Client: Which surface of the target does this minibinder cover? The target is the response regulatory domain of the Dictyostelium discoideum phosphodiesterase RegA.

Target: RILVADDDDVQRKILNNLLKKFHYNVTLVPNGEIAWEYINKGQQKYDLVLTDVMMPHITGFDLLQRINDHPVHRHIPVILMSGTAVDYKYANDTIKIGGQDFLTKPIAKELLKKKIDTVL

Starting binder: HFTKKEQAIFDEAIEFAYFLQRIVNRQNIKNGLKPVTNEEVEDFLGRVAKFIPAIDKKGLSERQRLKLYFDFFTYYINGEADEGEKHVRRVLAQ

Predicted starting complex, target first:
């Protein structure tokens, strides 16, 4: 089960289609607040969180931090996604901050599959 | 061919498409995957060219145009060029 958090409606739709074609079981949410609610209060357990970094209020960094700080959920791998050149400065900061696995949009489907398969 | 304004919009799309290609290819090559080729970018741009007069007439801002190219490129590189064109038509019809 993969939880996908992305506030870009079009990109989220593309991700849904790609992940379903690869036969992953996915739950998609439009922001980090709902993502955290599903992780922390939901009955569903997730094997991977795939989250956009740039989301209002609760960013992908904030979500990563909340997961890592939680004694039950900290085992869940997180893959961060960043936007285009408009977010260039931010993508560099992501690489520096954690050594966390990171994908820069636009994401090719074979790369997406490879990164997911590596952590599952 | 294009008017001067249409050509400026298309030149913008050209620069952005090759920029997006570099972003994708840096990751693909690093991970042992095949790059998006220049021929594929040229094919993508041929598809974009069909929409440039309508994009100009719609009066989209620079940000709106770049987002449209970004979404279309994402569809294109993932084998969904027809869905990408449907998306472009939908945006232009709004």
């Amino acid at each position: 089960r993969i939880l996908v958090a992305d506030d870009d409606d079009v990109q989220r739709k593309i991700l849904n289609n790609l992940l379903k074609k690869f036969h992953y079981n996915v739950t998609l949410v439009p922001n980090g607040e709902i993502a955290w609610e599903y992780i922390n209060k939901g009955q569903q357990k997730y094997d991977l969180v795939l989250t956009d970094v740039m989301m209002p209020h609760i960013t992908g960094f904030d979500l990563l931090q909340r997961i890592n700080d939680h004694p039950v959920h900290r085992h869940i791998p997180v893959i961060l996604m960043s936007g285009t050149a408009v977010d260039y400065k931010y993508a560099n900061d992501t690489i520096k901050i954690g050594g966390q696995d990171f994908l820069t949009k636009p994401i090719a489907k074979e790369l997406l599959k490879k990164k997911i398969d590596t952590v599952l | 061919h294009f008017t001067k304004k249409e050509q400026a919009i298309f030149d913008e799309a050209i620069e952005f498409a090759y920029f997006l290609q570099r972003i994708v290819n840096r990751q693909n090559i690093k991970n042992g995957l095949k790059p998006v080729t220049n021929e594929e970018v040229e094919d993508f741009l041929g598809r974009v060219a069909k929409f440039i007069p309508a994009i100009d007439k719609k009066g989209l801002s620079e940000r709106q145009r770049l987002k449209l190219y970004f979404d279309f490129f994402t569809y294109y590189i993932n084998g969904e060029a027809d869905e990408g064109e449907k998306h472009v038509r939908r945006v232009l019809a709004q």

Consultant: It covers the target's Thr104–Lys114 stretch, including the Pro106 loop, and the helix bearing Val10, Gln11 and Ile14. Every structure here is predicted, and every verdict on binding is computed from those structures, not measured. Each candidate is compared with the baseline, the best design so far.

Client: Binder Phe70 touches target Gln11, Thr84, Lys105 and Pro106; binder Tyr75 touches target Ile14. Say we introduce Phe70→His and Tyr75→Phe. Predicted gain, loss or no real change?

Consultant: No real change, so the baseline stands. Histidine keeps target Thr84 and Pro106, and phenylalanine keeps Ile14, suggesting the tyrosine hydroxyl is dispensable.

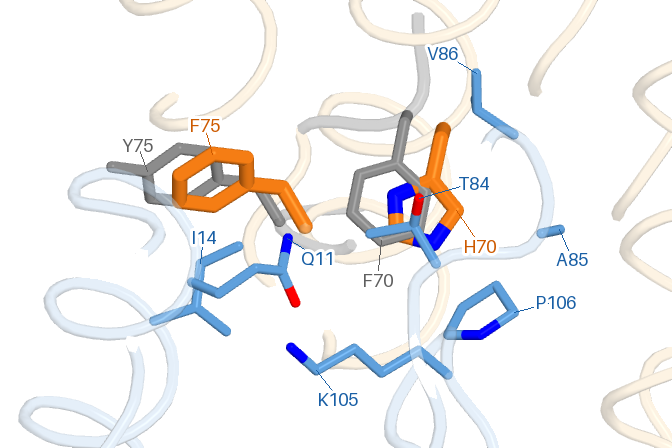
Phe70→His and Tyr75→Phe, old side chains gray and new orange, with target Ile14 and Pro106 in blue. These views use one predicted model apiece and draw its polar contacts as dashes; a bond that most other predictions lack is treated as absent in the text.

Client: Binder Ile23 and Gln27 touch target Thr104; the glutamine also hydrogen-bonds to its backbone and meets target Leu111. What would you anticipate from Ile23→Thr and Gln27→Arg?

Consultant: A predicted decline. Threonine only grazes the target, and arginine keeps just Leu111. Losing the hold on target Thr104 probably matters.

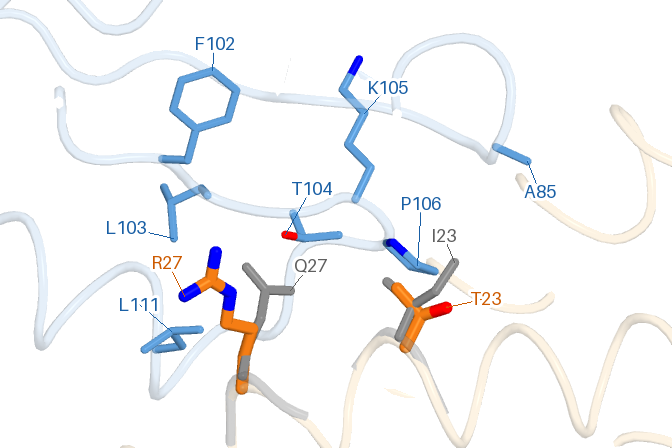
Ile23→Thr and Gln27→Arg with target Thr104 and Leu111.

Client: Binder Arg26 has no steady contact, unlike its neighbour. Would Arg26→Met with Gln27→Arg improve predicted binding?

Consultant: No, a large setback. No reliable binding arrangement emerges, so contacts cannot explain it.

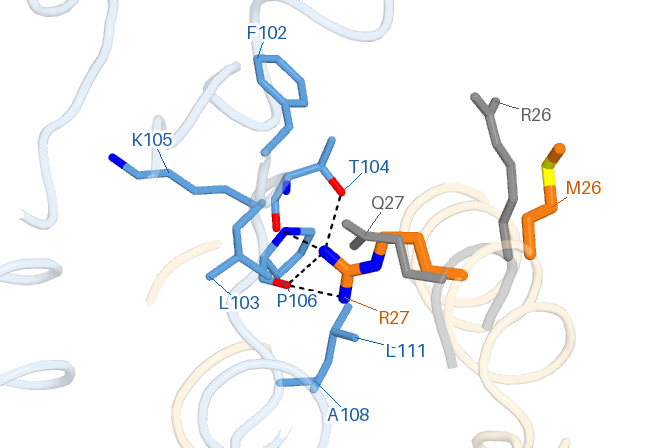
Arg26→Met and Gln27→Arg with target Thr104 and Leu111.

Client: Binder Asp71 hydrogen-bonds to target Gln11 and touches Val10, near the like-charged Asp8. With Arg26→Lys and Asp71→Glu, is modelled binding tightened or loosened?

Consultant: Greatly loosened, by the look of it. The binder's placement becomes uncertain, leaving the cause open, although both substitutions preserve charge.

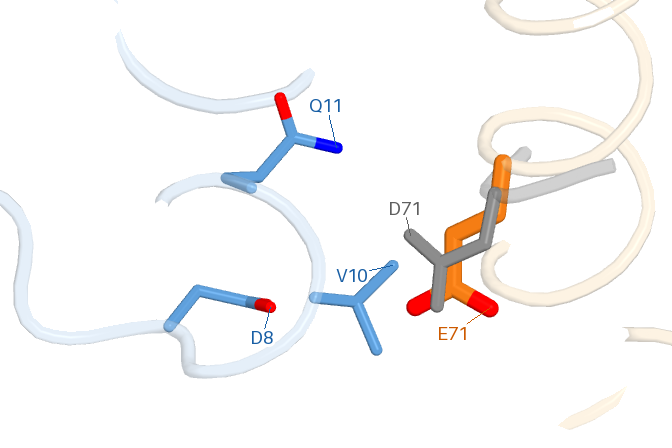
Asp71→Glu with target Asp8, Val10 and Gln11.

Client: Binder Leu66 lacks a steady contact, while binder Glu80 forms a salt bridge with target Lys21. Do Leu66→Met and Glu80→Leu weaken or strengthen predicted binding?

Consultant: They strengthen it, and both enter the baseline. Methionine finds no partner, and leucine only brushes target Asn17, Leu18 and Lys21. The contacts don't explain the gain.

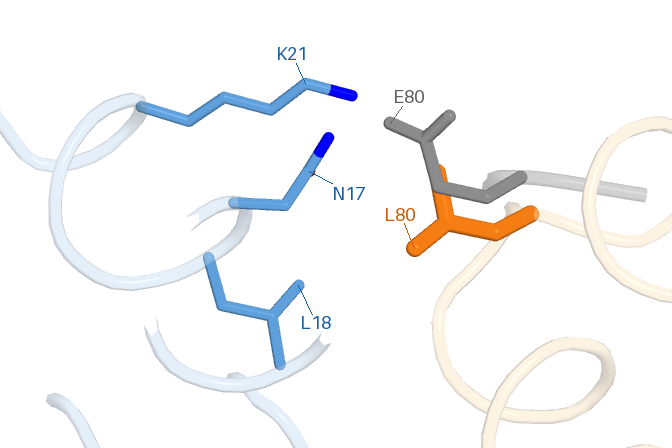
Glu80→Leu with target Asn17, Leu18 and Lys21.

Client: Binder Asn78 hydrogen-bonds to the target backbone at Ile107 and Lys109, as binder Gln27 does at Thr104. Say we make Gln27→Leu and Asn78→Trp. Gain, loss or no real change?

Consultant: A large predicted loss. Leucine adds target Leu103 and tryptophan adds Ile14 and Leu15, but of those bonds only Ile107's survives. Extra packing apparently cannot replace them.

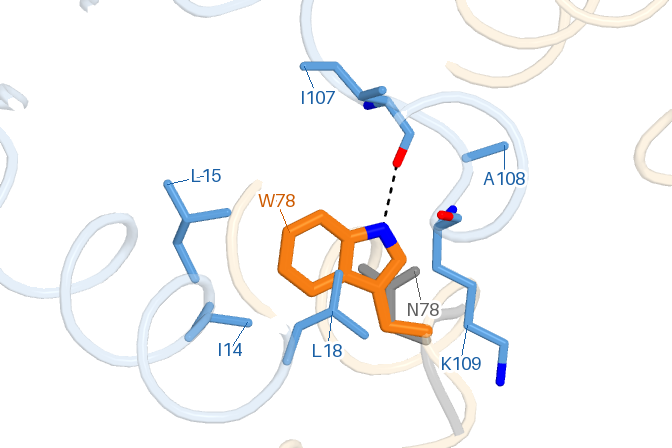
Asn78→Trp with target Ile14, Ile107 and Lys109.

Client: Binder Asn28 and Ile77 both skim the target around Ala108. What would you expect from Asn28→Phe and Ile77→Val?

Consultant: A steep predicted decline. The binder has no dependable placement from which to read a cause.

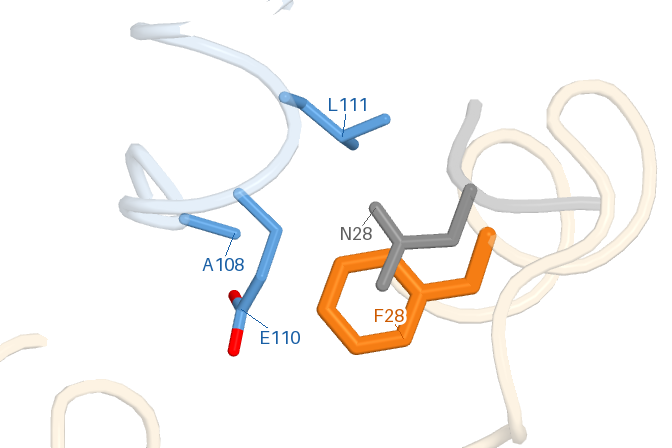
Asn28→Phe with target Ala108, Glu110 and Leu111.

Client: Binder Asn31, like Gln27, rests on target Leu111, and its backbone bonds to target Lys114. Would Gln27→Leu with Asn31→Phe improve on the baseline?

Consultant: No, a large predicted setback. Phenylalanine keeps that bond and reaches target Lys115, but leucine cannot hydrogen-bond to Thr104, a likely cost.

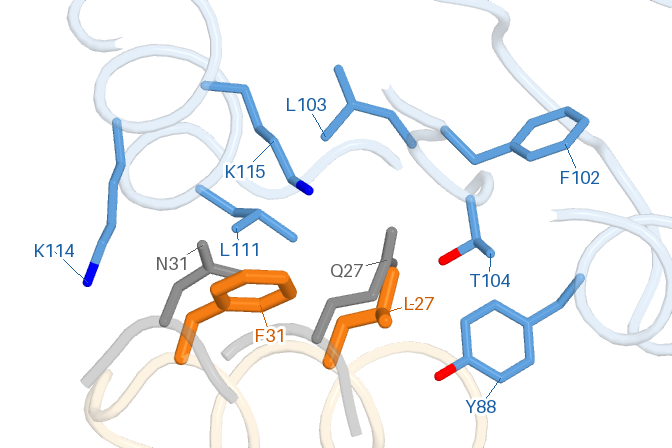
Gln27→Leu and Asn31→Phe with target Thr104, Leu111 and Lys114.

Client: Binder Gln7 has no steady partner, and binder Arg26 grazes target Tyr88 and Asn92. With Gln7→Arg and Arg26→Asn, is predicted binding tighter or looser?

Consultant: Seemingly neither, so the baseline stays. Neither new residue engages the target, and there is probably little to lose.

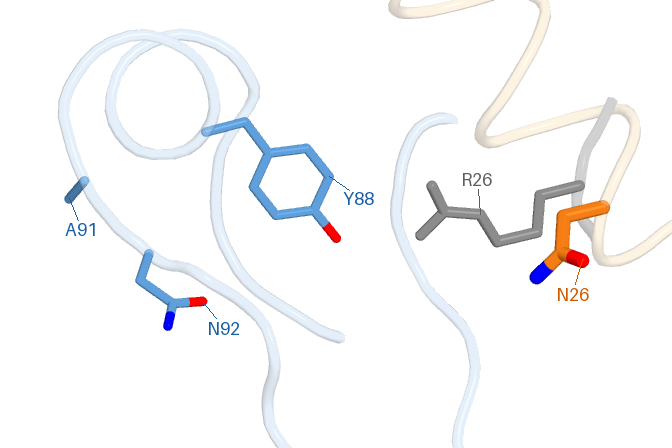
Arg26→Asn with target Tyr88 and Asn92.

Client: Binder Lys30 makes no lasting contact; binder Leu33 lies against target Glu110 and Leu111. Do Lys30→Glu and Leu33→Lys weaken or strengthen modelled binding?

Consultant: They weaken it sharply. The new lysine keeps target Glu110 but loses Leu111, suggesting this binder loop needs hydrophobic packing.

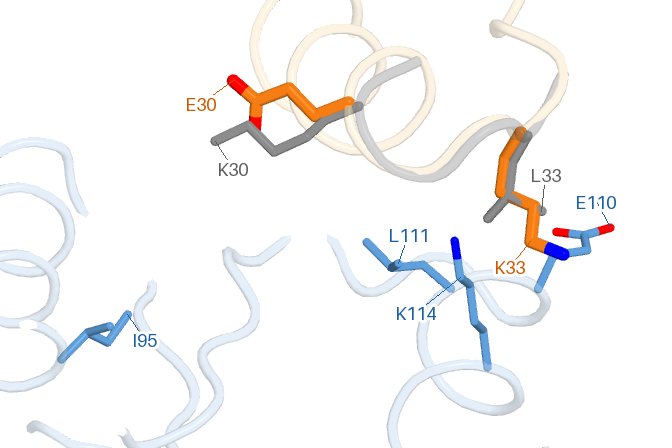
Lys30→Glu and Leu33→Lys with target Glu110 and Leu111.

Client: Binder Phe73 sits on target Pro106, and binder Arg90 is near the like-charged target Lys13. Are Phe73→Pro and Arg90→Lys bad news for predicted binding?

Consultant: Yes, very bad news, with no trustworthy docked arrangement. Proline may disrupt the binder's third helix, though its effect isn't isolated.

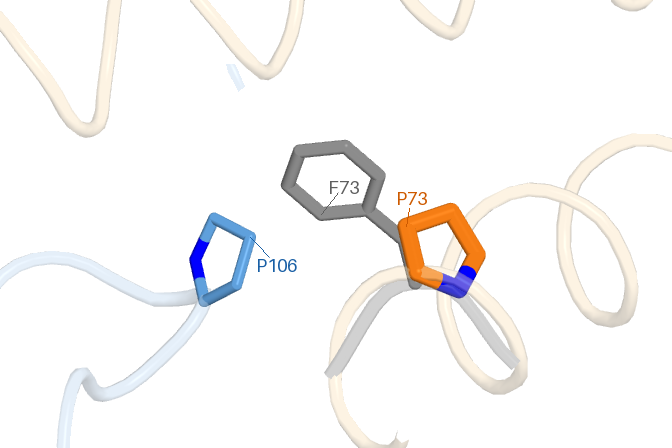
Phe73→Pro with target Pro106.

Client: Binder Arg26 skims target Tyr88 and Asn92, and binder Asn28 skims target Ala108 and Leu111. Say we introduce Arg26→Glu and Asn28→Gln. Gain, loss or no real change?

Consultant: A predicted gain, and both join the baseline. Glutamate forms a salt bridge with target Lys96, glutamine stays peripheral, and binder Ile77 settles against target Ala108. The charge pairing plausibly helps, but neither substitution is tested alone.

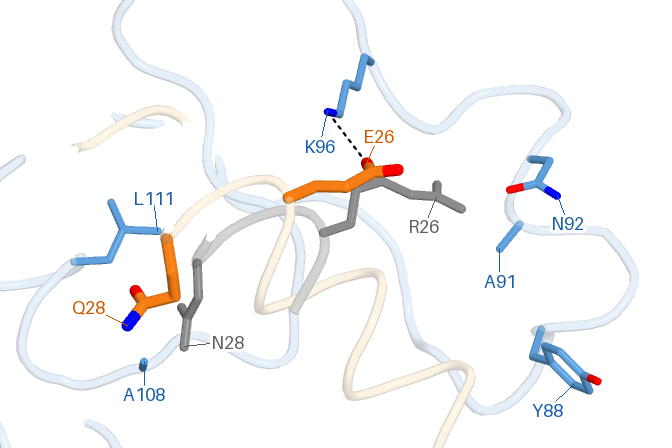
Arg26→Glu and Asn28→Gln with target Lys96, Ala108 and Leu111.

Client: Binder Phe19 touches target Tyr88, and binder Ile77 now touches target Ala108. What would you anticipate from Phe19→Glu and Ile77→Val?

Consultant: Essentially no predicted change, so neither is kept. Both contacts disappear, suggesting they contribute little.

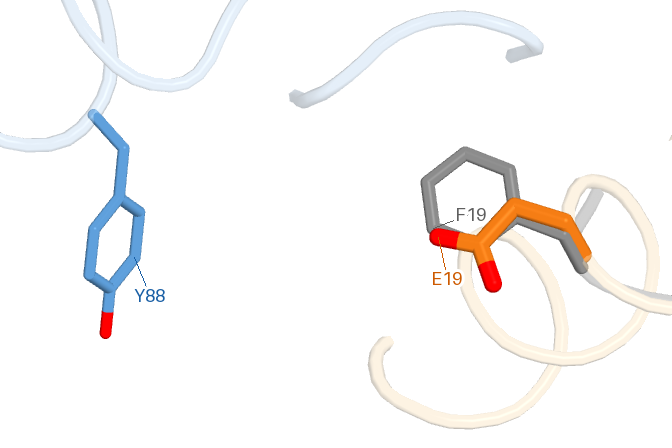
Phe19→Glu with target Tyr88.

Client: Starting from those same contacts, would Phe19→Met with Ile77→Gln improve our binder?

Consultant: No, a predicted setback. Methionine keeps target Tyr88; glutamine keeps Ala108 and bonds to Ile107's backbone. Perhaps that bond doesn't repay stripping water from a polar group.

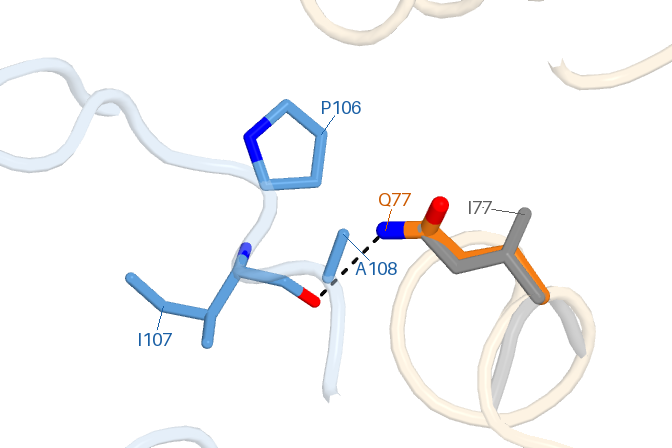
Ile77→Gln with target Ile107 and Ala108.

Client: Binder Glu62 grazes target Lys89, and binder Asp71 bonds to target Gln11. With Glu62→Tyr and Asp71→Thr, is computed binding tightened or loosened?

Consultant: Much loosened, it appears. Tyrosine reaches target Asp87 and threonine keeps Val10, but binder positions 70, 71 and 74 all lose target Gln11, the probable cost.

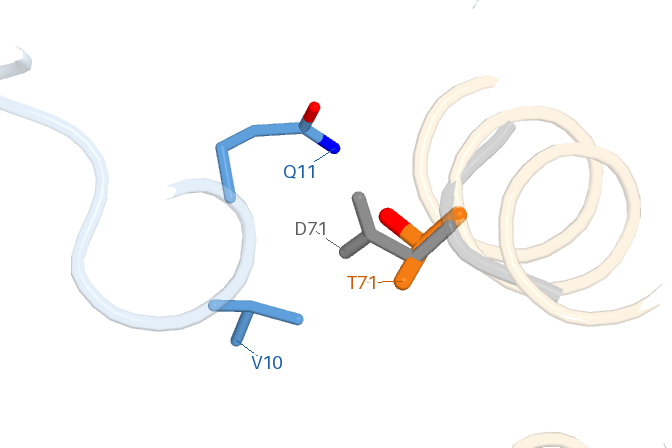
Asp71→Thr with target Val10 and Gln11.

Client: Binder Phe16 contacts target Ala85 and Tyr88, and binder His87 contacts target Val10. Do Phe16→Leu and His87→Asn weaken or strengthen predicted binding?

Consultant: Neither; it's steady, and the baseline stays. The smaller side chains still reach target Tyr88 and Val10, which may suffice.

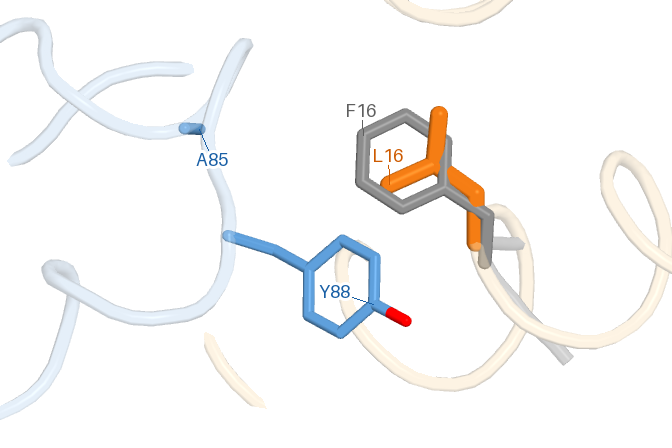
Phe16→Leu with target Ala85 and Tyr88.

Client: Binder Gln28 brushes target Ala108 and Leu111; binder Phe70 meets target Gln11, Ala85, Lys105 and Pro106. Are Gln28→Tyr and Phe70→Trp bad news?

Consultant: Yes, very bad news in the prediction. Both rings pack against the target, but tryptophan shifts from Gln11 toward Gly83 and Thr84, and binder Gln27 loses its bond to the target backbone. Added bulk may displace the binder.

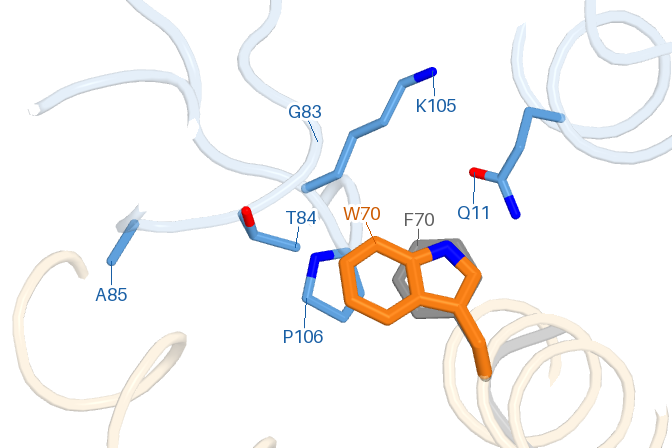
Phe70→Trp with target Gln11, Gly83, Thr84 and Pro106.

Client: Binder Leu33 touches target Glu110, Leu111 and Lys114; binder Leu80 now touches target Asn17. Say we make Leu33→Tyr and Leu80→Met. Gain, loss or no real change?

Consultant: A large predicted loss. Methionine keeps its contact, but tyrosine loses target Leu111, and binder Asn78 loses packing against target Ala108 and Lys109. Leucine's shape probably suits position 33 better.

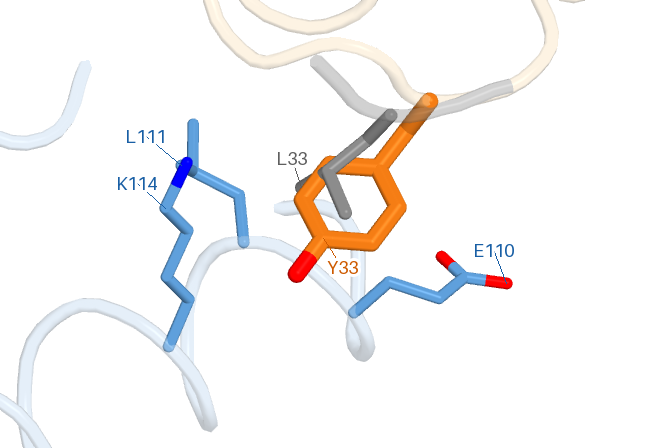
Leu33→Tyr with target Glu110, Leu111 and Lys114.

Client: Binder Val24 rests on target Pro106, and binder Gln27 bonds to target Thr104. What would you expect from Val24→Ile and Gln27→Asn?

Consultant: A steep predicted decline. Isoleucine keeps its contact, but asparagine, one carbon shorter than glutamine, loses the bond, apparently for lack of reach.

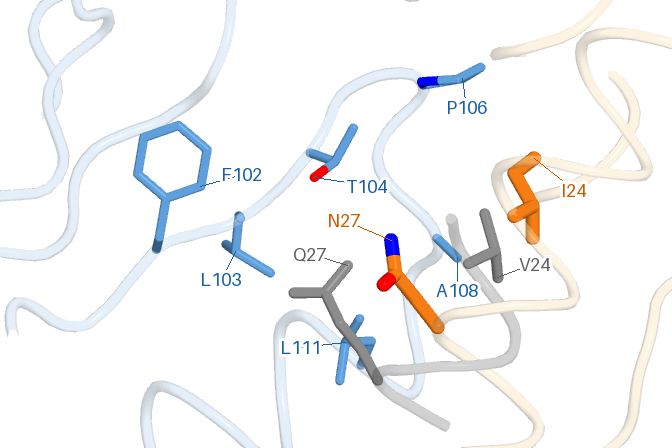
Val24→Ile and Gln27→Asn with target Thr104, Pro106 and Leu111.

Client: Which design comes out best?

Consultant: The one carrying Arg26→Glu, Asn28→Gln, Leu66→Met and Glu80→Leu. Its interface is confidently modelled, and it is predicted to bind far better than the start.

Final binder: HFTKKEQAIFDEAIEFAYFLQRIVNEQQIKNGLKPVTNEEVEDFLGRVAKFIPAIDKKGLSERQRMKLYFDFFTYYINGLADEGEKHVRRVLAQ

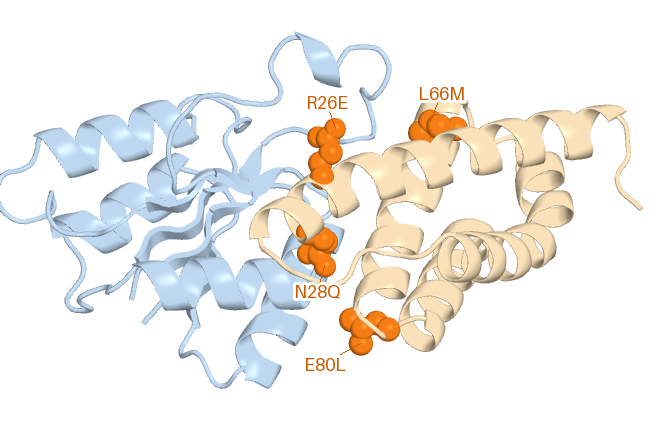
The final complex, target pale blue and binder pale orange, with side chains that differ from the start as orange spheres.

Client: What does this target want from a binder?

Consultant: The predictions favor amides that reach the target backbone: binder Gln27 at target Thr104, and binder Asn78 at target Ile107 and Lys109. They favor binder Asp71 and Thr74 bonding to target Gln11, binder Leu33 against target Leu111, and hydrophobic cover for target Pro106 from binder Leu20, Val24, Phe70 and Phe73. At the edges, the improved designs bring in leucine at binder position 80 and an acid at 26, facing target Lys96.

Because substitutions come in pairs, individual lessons remain inferences. Still, the predictions argue against replacing binder Gln27, Leu33 or Asp71, putting aromatic rings at 28, tryptophan at 70 or 78, or proline in the third helix. Above all, they discourage trading a well-placed hydrogen bond for more packing.